# Fitting a nanobody to acyl carrier protein

A lone tryptophan sits on a helix of acyl carrier protein, offering a broad aromatic ring amid hydrophobic, polar and charged neighbors. This surface is the target for a nanobody whose mutations are chosen by a script. All structures and binding effects here are computed estimates, and none has been checked by experiment.

Target sequence: MKRSEILAEVKAMLAEFGGVDPEQVDEQTAFIADLGLDSLVLVRMTVVAEERFGVRIPDEVAWELHTVGAVVGHVEEALAERPGVADRGRR

Starting nanobody: EVQLVESGGGLVQPGGSLTLSCAASGSTSGIGTMAWYRQAPGKKRELVAGISSGGETLYMDSVKGRFTISRDNAKNSVYLQMNSLRAEDTAVYYCAAAVEVNGLIRPYWGQGTLVTVSS

In silico complex, binder last:
């Protein structure tokens, strides 16, 4: 999954849960400092991200993902560690 | 810098109720979200419920309608009322608090309180 596709999904989650205009969001956007969101939205975002991307976000890591780019970066890294994506057509 | 102490765990029959409590002490002025997590034997620790400083709540689907999270900001305390308990609710329940430090969130965890649901 490309980083740009991950970013688009995270923006969609912000629109859904935070009432945020996704056009105003980039990777440098901080959930609390820039968007005024509660830290509870951060917790919700990580739960939804685990489900939508099929990755694990350990709860101690989840609390440290303060920007959009941090979430995107963690998901990108976690997806790169998953086996078998390139081999799907040979099964 | 923040200490969390859980209480209220114990042994209860299916269908029963318990109330968990967690008190925060120390440098508590920066606490935003407080939350309950649980870890069942052989499973990863998972979110159960969370509550913001403004009182907004989040519940996982597995507990929605049965559990209620609440907080008392004056006492820096969070509570979990657990009703209609089931065997699958058996776990160590952990209190967590998110503290904002210089634009970063730092999680703090309690030691956990055991809830056993067994007939």
């Amino acid at each position: 999954m490309k980083r740009s596709e991950i970013l688009a999904e995270v923006k969609a989650m912000l629109a859904e849960f935070g009432g945020v205009d996704p056009e105003q969001v980039d990777e440098q956007t901080a959930f609390i400092a820039d968007l005024g969101l509660d830290s509870l939205v951060l917790v919700r975002m990580t739960v939804v991200a685990e489900e939508r991307f099929g990755v694990r976000i350990p709860d101690e890591v989840a609390w440290e993902l303060h920007t959009v780019g941090a979430v995107v970066g963690h998901v990108e890294e976690a997806l790169a560690e998953r086996p078998g994506v390139a081999d799907r057509g040979r099964r | 810098e923040v200490q969390l102490v859980e209480s209220g765990g114990g042994l209860v029959q299916p269908g029963g109720s318990l109330t968990l409590s967690c008190a925060a002490s120390g440098s508590t002025s920066g606490i935003g979200t407080m939350a309950w997590y649980r870890q069942a034997p052989g499973k990863k620790r998972e979110l159960v419920a969370g509550i913001s400083s403004g009182g907004e709540t989040l519940y996982m689907d597995s507990v929605k309608g049965r559990f209620t999270i609440s907080r008392d900001n004056a006492k820096n305390s969070v509570y979990l009322q657990m009703n209609s308990l089931r065997a699958e609710d058996t776990a160590v329940y952990y209190c967590a608090a998110a503290v904002e430090v210089n634009g970063l969130i730092r999680p703090y965890w309690g030691q956990g309180t055991l809830v056993t649901v067994s007939s």

Numbering runs sequentially along each chain, with no antibody scheme. In the starting model, the nanobody's CDR3 loop lies against target Ile32, Trp63 and His66. CDR1 meets target Ser39, CDR2 covers target Leu40, and the framework reaches target Val43, Val47 and Asp59. Each mutant is made from, and compared with, the best nanobody so far, called the parent.

## 1. L58E and L104Q

Q: What happens when two binder leucines turn polar?

A: With L58E and L104Q, predicted binding is much weaker. In the parent, Leu58 in CDR2 rests on target Leu40 and Arg44, and Leu104 in CDR3 on target His66. The mutant cannot be placed reliably, so lost hydrophobic packing is only a plausible cause.

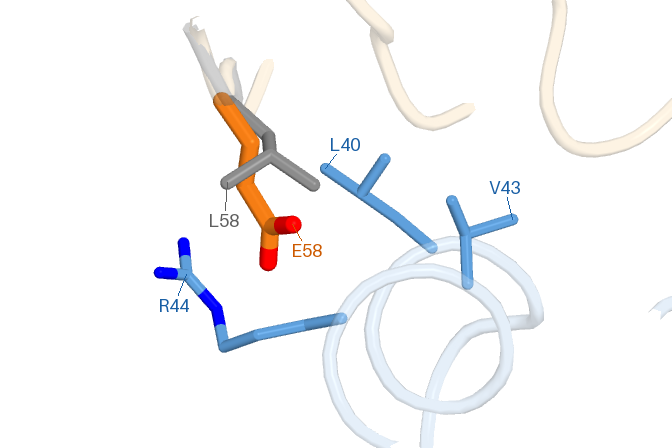
L58E is laid onto the parent's pose near target Leu40, Val43 and Arg44, with the old side chain gray, the new one orange and target residues blue. Dashes in these pictures mark polar contacts in a single prediction; the text goes by what most predictions agree on, which may be fewer bonds.

## 2. G50Q and L58R

Q: How do long polar side chains fare in CDR2?

A: G50Q with L58R makes predicted binding much weaker. Binder Gly50 originally just grazes target Leu40, which binder Leu58 also covers. No dependable pose emerges, but either replacement could crowd this hydrophobic spot.

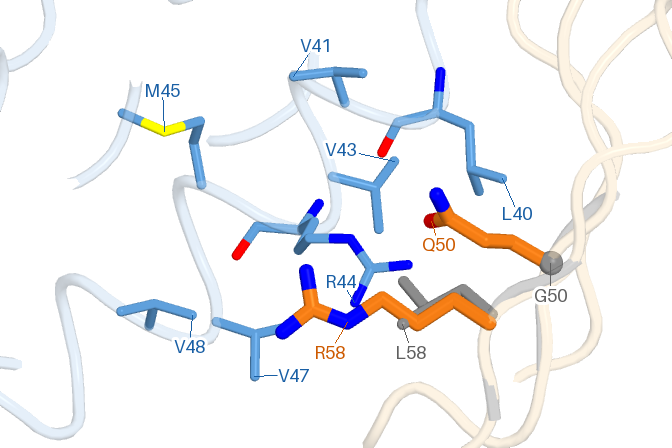
G50Q and L58R are laid onto the parent's pose near target Leu40, Val43 and Arg44.

## 3. S52Y and I105T

Q: What about a ring in CDR2 and a hydroxyl in CDR3?

A: Predicted binding is much weaker for S52Y with I105T. The parent's Ser52 touches target Leu40, while its Ile105 nestles among target Ile32, Trp63 and His66. Tyrosine may be too bulky or threonine too polar, but the mutant's placement is too uncertain to tell.

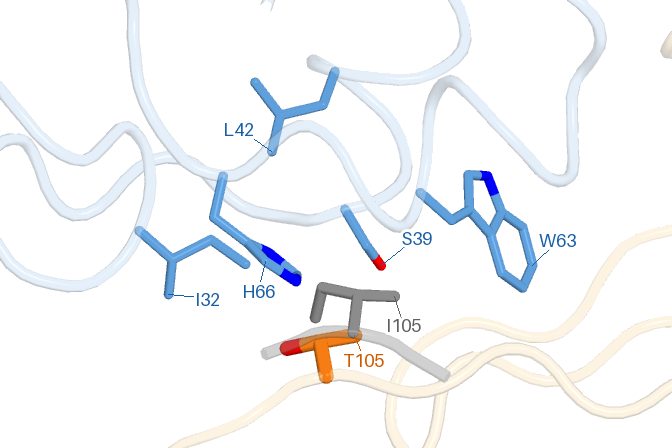
I105T is shown with target Ile32, Trp63 and His66.

## 4. G50R

Q: What does changing binder Gly50 alone do?

A: G50R leaves predicted binding much weaker. Again the model finds no trustworthy pose. Together with the glutamine mutant, this suggests little room for a long polar side chain beside target Leu40.

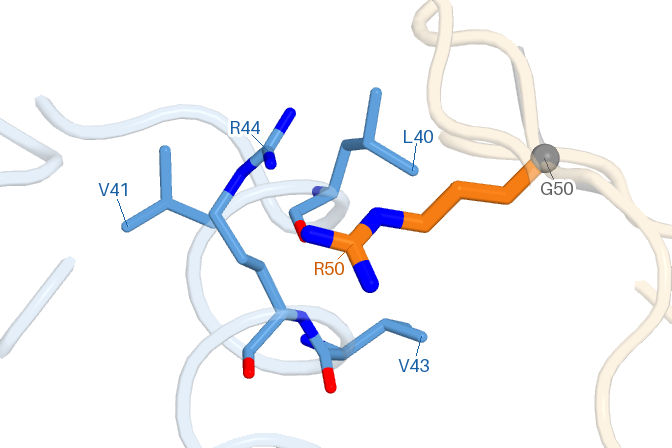
G50R is laid onto the parent's pose near target Leu40, Val43 and Arg44.

## 5. L104I and I105V

Q: Does reshaping two hydrophobic CDR3 residues matter?

A: L104I with I105V gives stronger predicted binding, and this mutant becomes the parent. Binder Ile104 still leans on target His66. Binder Val105 keeps target Ile32, Trp63 and a backbone hydrogen bond to His66, but trades packing against that histidine for target Leu42. Binder Tyr37 stops packing against target Trp63. Valine may fit this hydrophobic patch better, though neither mutation is tested alone.

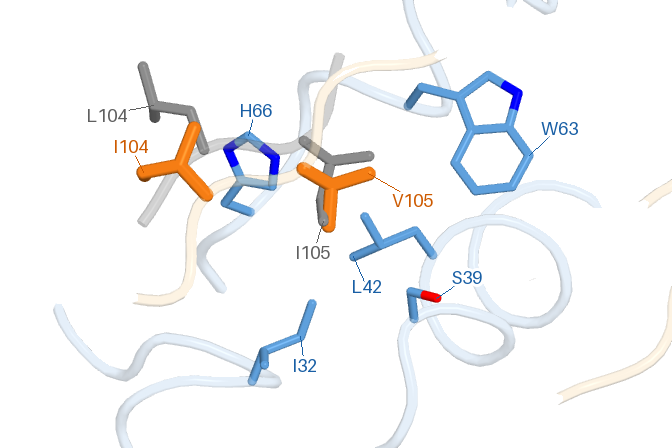
L104I and I105V appear with target Ile32, Leu42, Trp63 and His66.

## 6. A98F

Q: What if a CDR3 alanine gains an aromatic ring?

A: Predicted binding is stronger with A98F, which is carried forward. Binder Ala98 touches only target Trp63, whereas phenylalanine also reaches target Val43, probably filling hydrophobic space between them.

Elsewhere, binder Lys44 gains a salt bridge to target Glu50, and binder Leu47 meets target Val47. Binder Thr33 loses contact with target Asp38 and Trp63, as does binder Tyr37 with target Asp59.

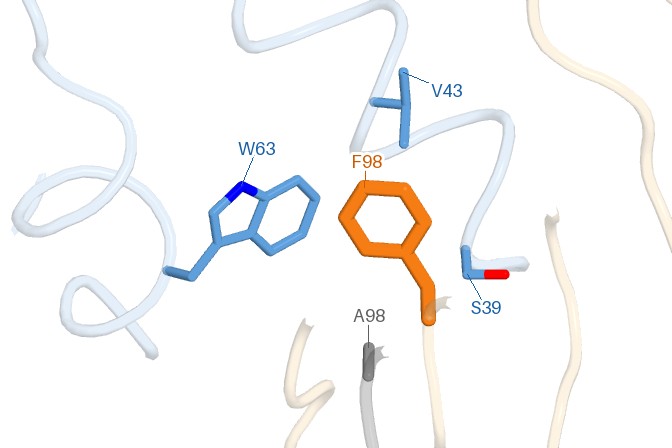
A98F is shown with target Ser39, Val43 and Trp63.

## 7. F98W and V105H

Q: How does CDR3 respond to two larger side chains?

A: F98W and V105H together yield much weaker predicted binding. Binder Trp98 retains the phenylalanine's partners and adds target Ser39, but binder His105 loses target Leu42 and Trp63. A polar ring may suit the valine's hydrophobic niche poorly, although tryptophan's bulk could also contribute.

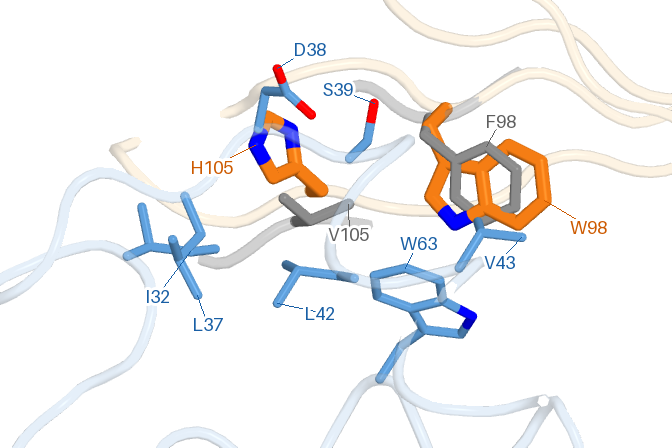
F98W and V105H appear with target Ile32, Leu42, Val43 and Trp63.

## 8. T33V

Q: What follows from swapping a CDR1 hydroxyl for a methyl?

A: T33V makes predicted binding much weaker. Binder Thr33 hydrogen-bonds to target Ser39 and the backbone of target Leu40. Valine touches both without those bonds, and binder Ser52 and Val105 lose some packing too. Since threonine and valine have similar shapes, the hydroxyl is the likely difference.

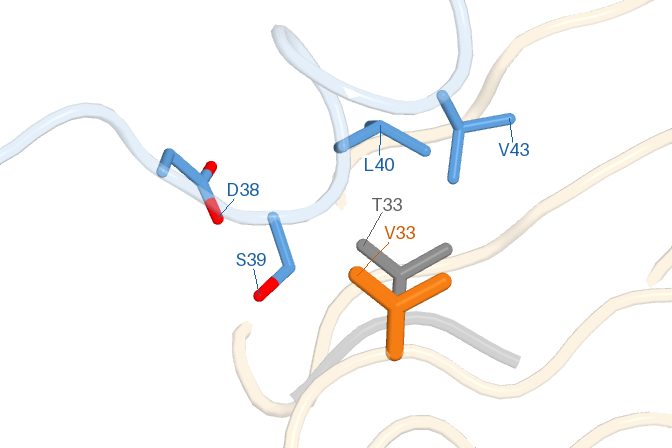
T33V is shown with target Asp38, Ser39 and Leu40.

## 9. V105S and P107L

Q: What if one CDR3 residue shrinks while another grows?

A: For V105S with P107L, predicted binding is much weaker. Binder Leu107 stays against target Trp63, but binder Ser105 only brushes target Ile32 and Trp63 and no longer reaches target Leu42. Binder Ile104 also leaves target His66. Serine probably underfills the niche, though losing proline may alter the loop as well.

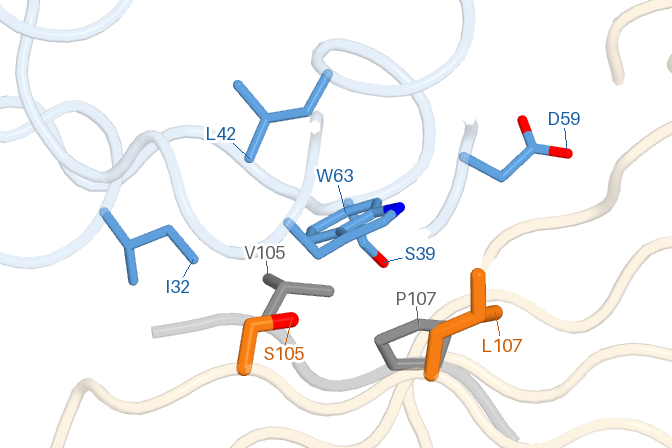
V105S and P107L appear with target Ile32, Leu42 and Trp63.

## 10. T57V and L58N

Q: What happens when neighboring CDR2 positions exchange polarity?

A: Predicted binding comes out weaker with T57V and L58N. Binder position 57 skims target Leu40 either way. Binder Asn58 gains a hydrogen bond to target Arg44 but gives up target Leu40, and binder Met60 loses target Val47. The new bond apparently does not repay the lost packing.

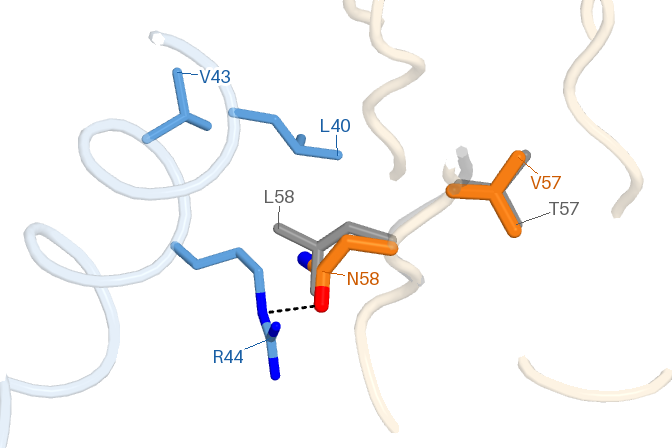
T57V and L58N are shown with target Leu40, Val43 and Arg44.

## 11. I104W

Q: How does tryptophan fare at binder position 104?

A: I104W gives weaker predicted binding. Both the old and new side chains rest against target His66, so the contacts do not explain the difference.

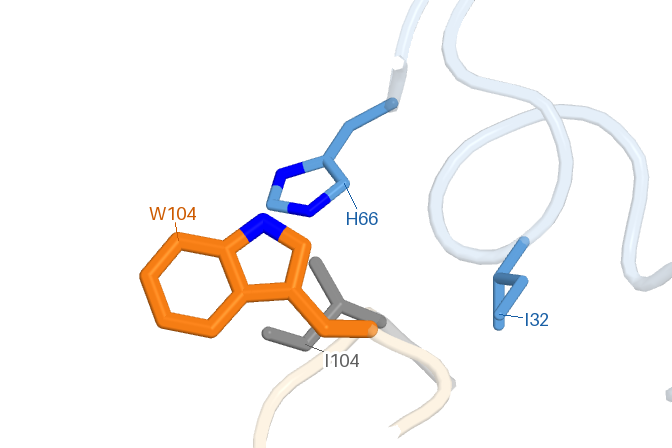
I104W appears with target Ile32 and His66.

## 12. T33L

Q: What does leucine do in place of binder Thr33?

A: With T33L, predicted binding is weaker. Leucine keeps the backbone hydrogen bond to target Ser39 and reaches target Val43, but cannot make threonine's side-chain bonds. Nearby, binder Glu100 gains contacts with target Asp38 and Ser39, while binder Leu58 loses target Leu40. As with valine, the missing hydroxyl seems costly.

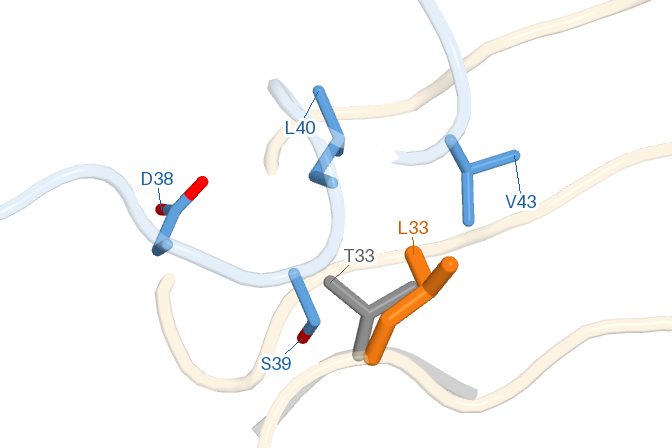
T33L is shown with target Ser39, Leu40 and Val43.

## 13. G32T and F98A

Q: What if CDR1 gains a hydroxyl while binder position 98 returns to alanine?

A: G32T with F98A results in weaker predicted binding. Binder Thr32 adds a hydrogen bond to target Ser39, which glycine hardly touches. However, binder Ala98 cannot reach target Val43, and the surrounding changes seen with A98F reverse, including the salt bridge to target Glu50. This is consistent with a useful role for the ring.

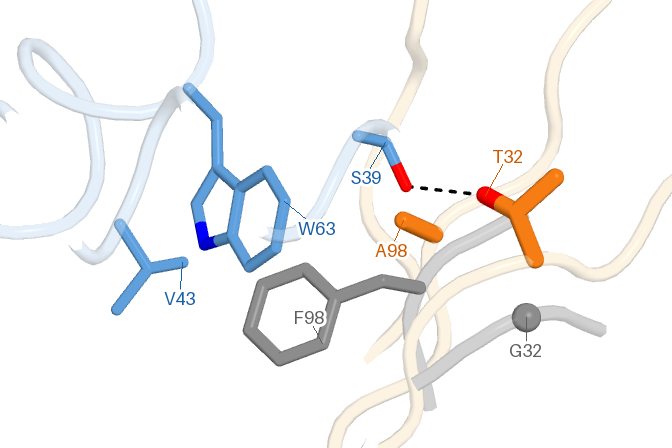
G32T and F98A appear with target Ser39, Val43 and Trp63.

## 14. S52N and E100Y

Q: What do an amide in CDR2 and a tyrosine in CDR3 change?

A: Predicted binding is stronger with S52N and E100Y, and both pass into the parent. Binder Asn52 stays against target Leu40 and adds a hydrogen bond to target Asp38. Binder Tyr100 keeps glutamate's contact with target Ile32 and hydrogen-bonds to the side chain and backbone of target Ser39, which binder Val105 no longer touches. The new bonds may help, as may removing a negative charge near an acidic surface, but the mutations' shares cannot be separated here.

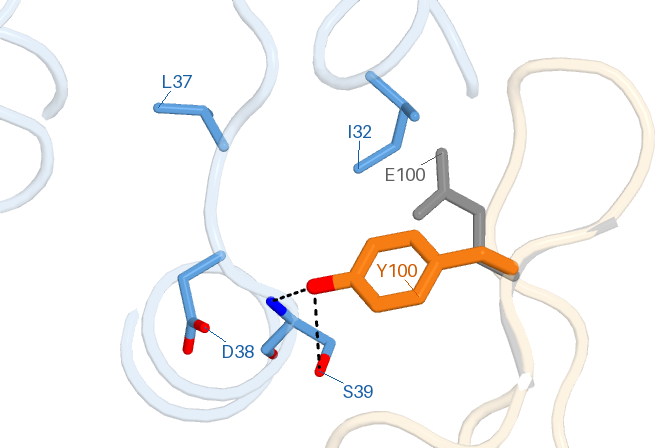
E100Y is shown with target Ile32, Asp38 and Ser39.

## 15. N52R and F98M

Q: How do flexible side chains fare at binder positions 52 and 98?

A: N52R plus F98M makes predicted binding much weaker. With no reliable pose, the cause is uncertain. Arginine could in principle pair with target Asp38 but may be too long, and methionine lacks the flat ring that spans target Val43 and Trp63.

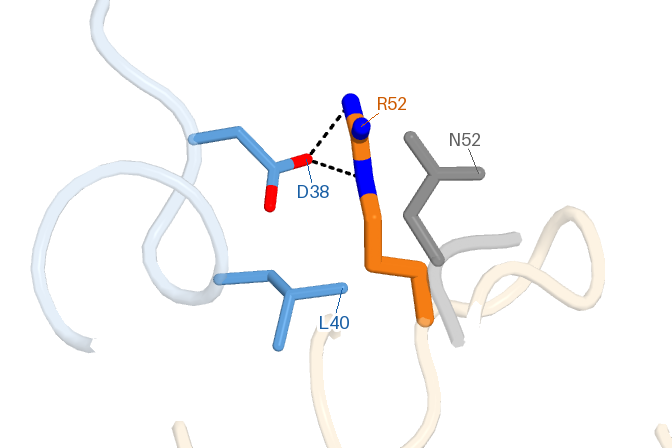
N52R appears with target Asp38 and Leu40.

## 16. T57L and I104Y

Q: What comes of enlarging binder positions 57 and 104?

A: T57L with I104Y leaves predicted binding essentially unchanged, so the parent stays. Binder Leu57 remains at the fringe of target Leu40, and binder Tyr104 lies against target His66 as isoleucine does. Both positions seem to allow some variety.

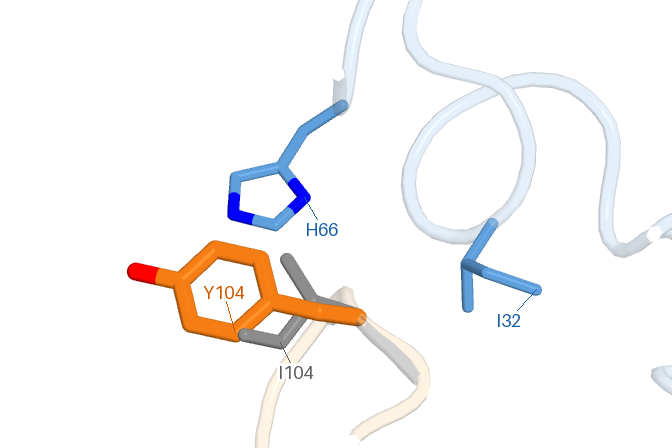
I104Y is shown with target Ile32 and His66.

## 17. Y100T

Q: What does a shorter hydroxyl-bearing residue do at binder position 100?

A: Predicted binding is weaker with Y100T. Threonine only grazes target Ile32 and loses the hydrogen bonds to target Ser39, while binder Val105 trades target Leu42 for Ser39. Tyrosine's ring probably supplies both packing and the reach its hydroxyl needs.

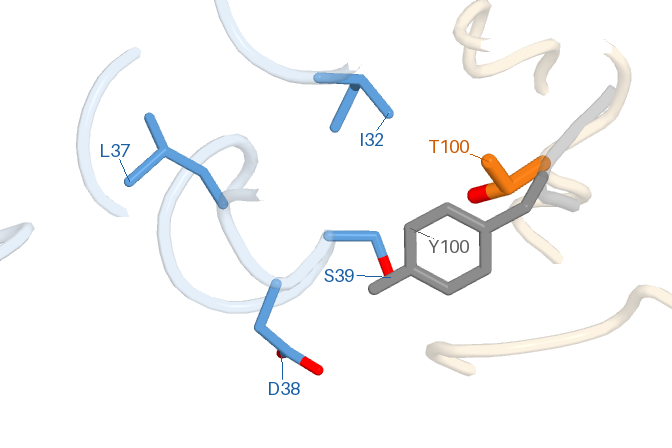
Y100T appears with target Ile32, Asp38 and Ser39.

## What this target wants

The best design is mutant 14, carrying S52N, A98F, E100Y, L104I and I105V. Its predicted binding is much stronger than the starting nanobody's, and its interface is modeled with confidence.

Final nanobody: EVQLVESGGGLVQPGGSLTLSCAASGSTSGIGTMAWYRQAPGKKRELVAGINSGGETLYMDSVKGRFTISRDNAKNSVYLQMNSLRAEDTAVYYCAAFVYVNGIVRPYWGQGTLVTVSS

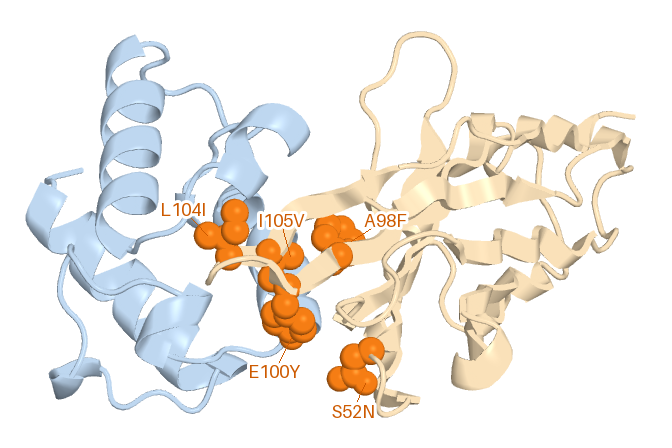
The final complex shows the target in pale blue, the binder in pale orange and the side chains that differ from the start as orange spheres.

Around target Asp38, Ser39 and the Leu40 backbone, the predictions favor well-placed hydrogen bonds: from binder Thr33, Tyr100 and, less certainly, Asn52. Beside these they favor fitted hydrophobic groups, with binder Phe98 across target Val43 and Trp63, binder Val105 among target Ile32, Leu42 and Trp63, and binder Leu58 over target Leu40. Framework Lys44 and Arg45 form salt bridges to target Glu50 and Asp59, though no mutant tests them.

The predictions argue against removing the hydroxyl at binder position 33, shortening 100, or placing a long polar side chain at 50 or tryptophan at 104. Polar residues at binder positions 58 and 105 and bulky ones at 52 also look unfavorable, although that evidence comes only from paired mutations.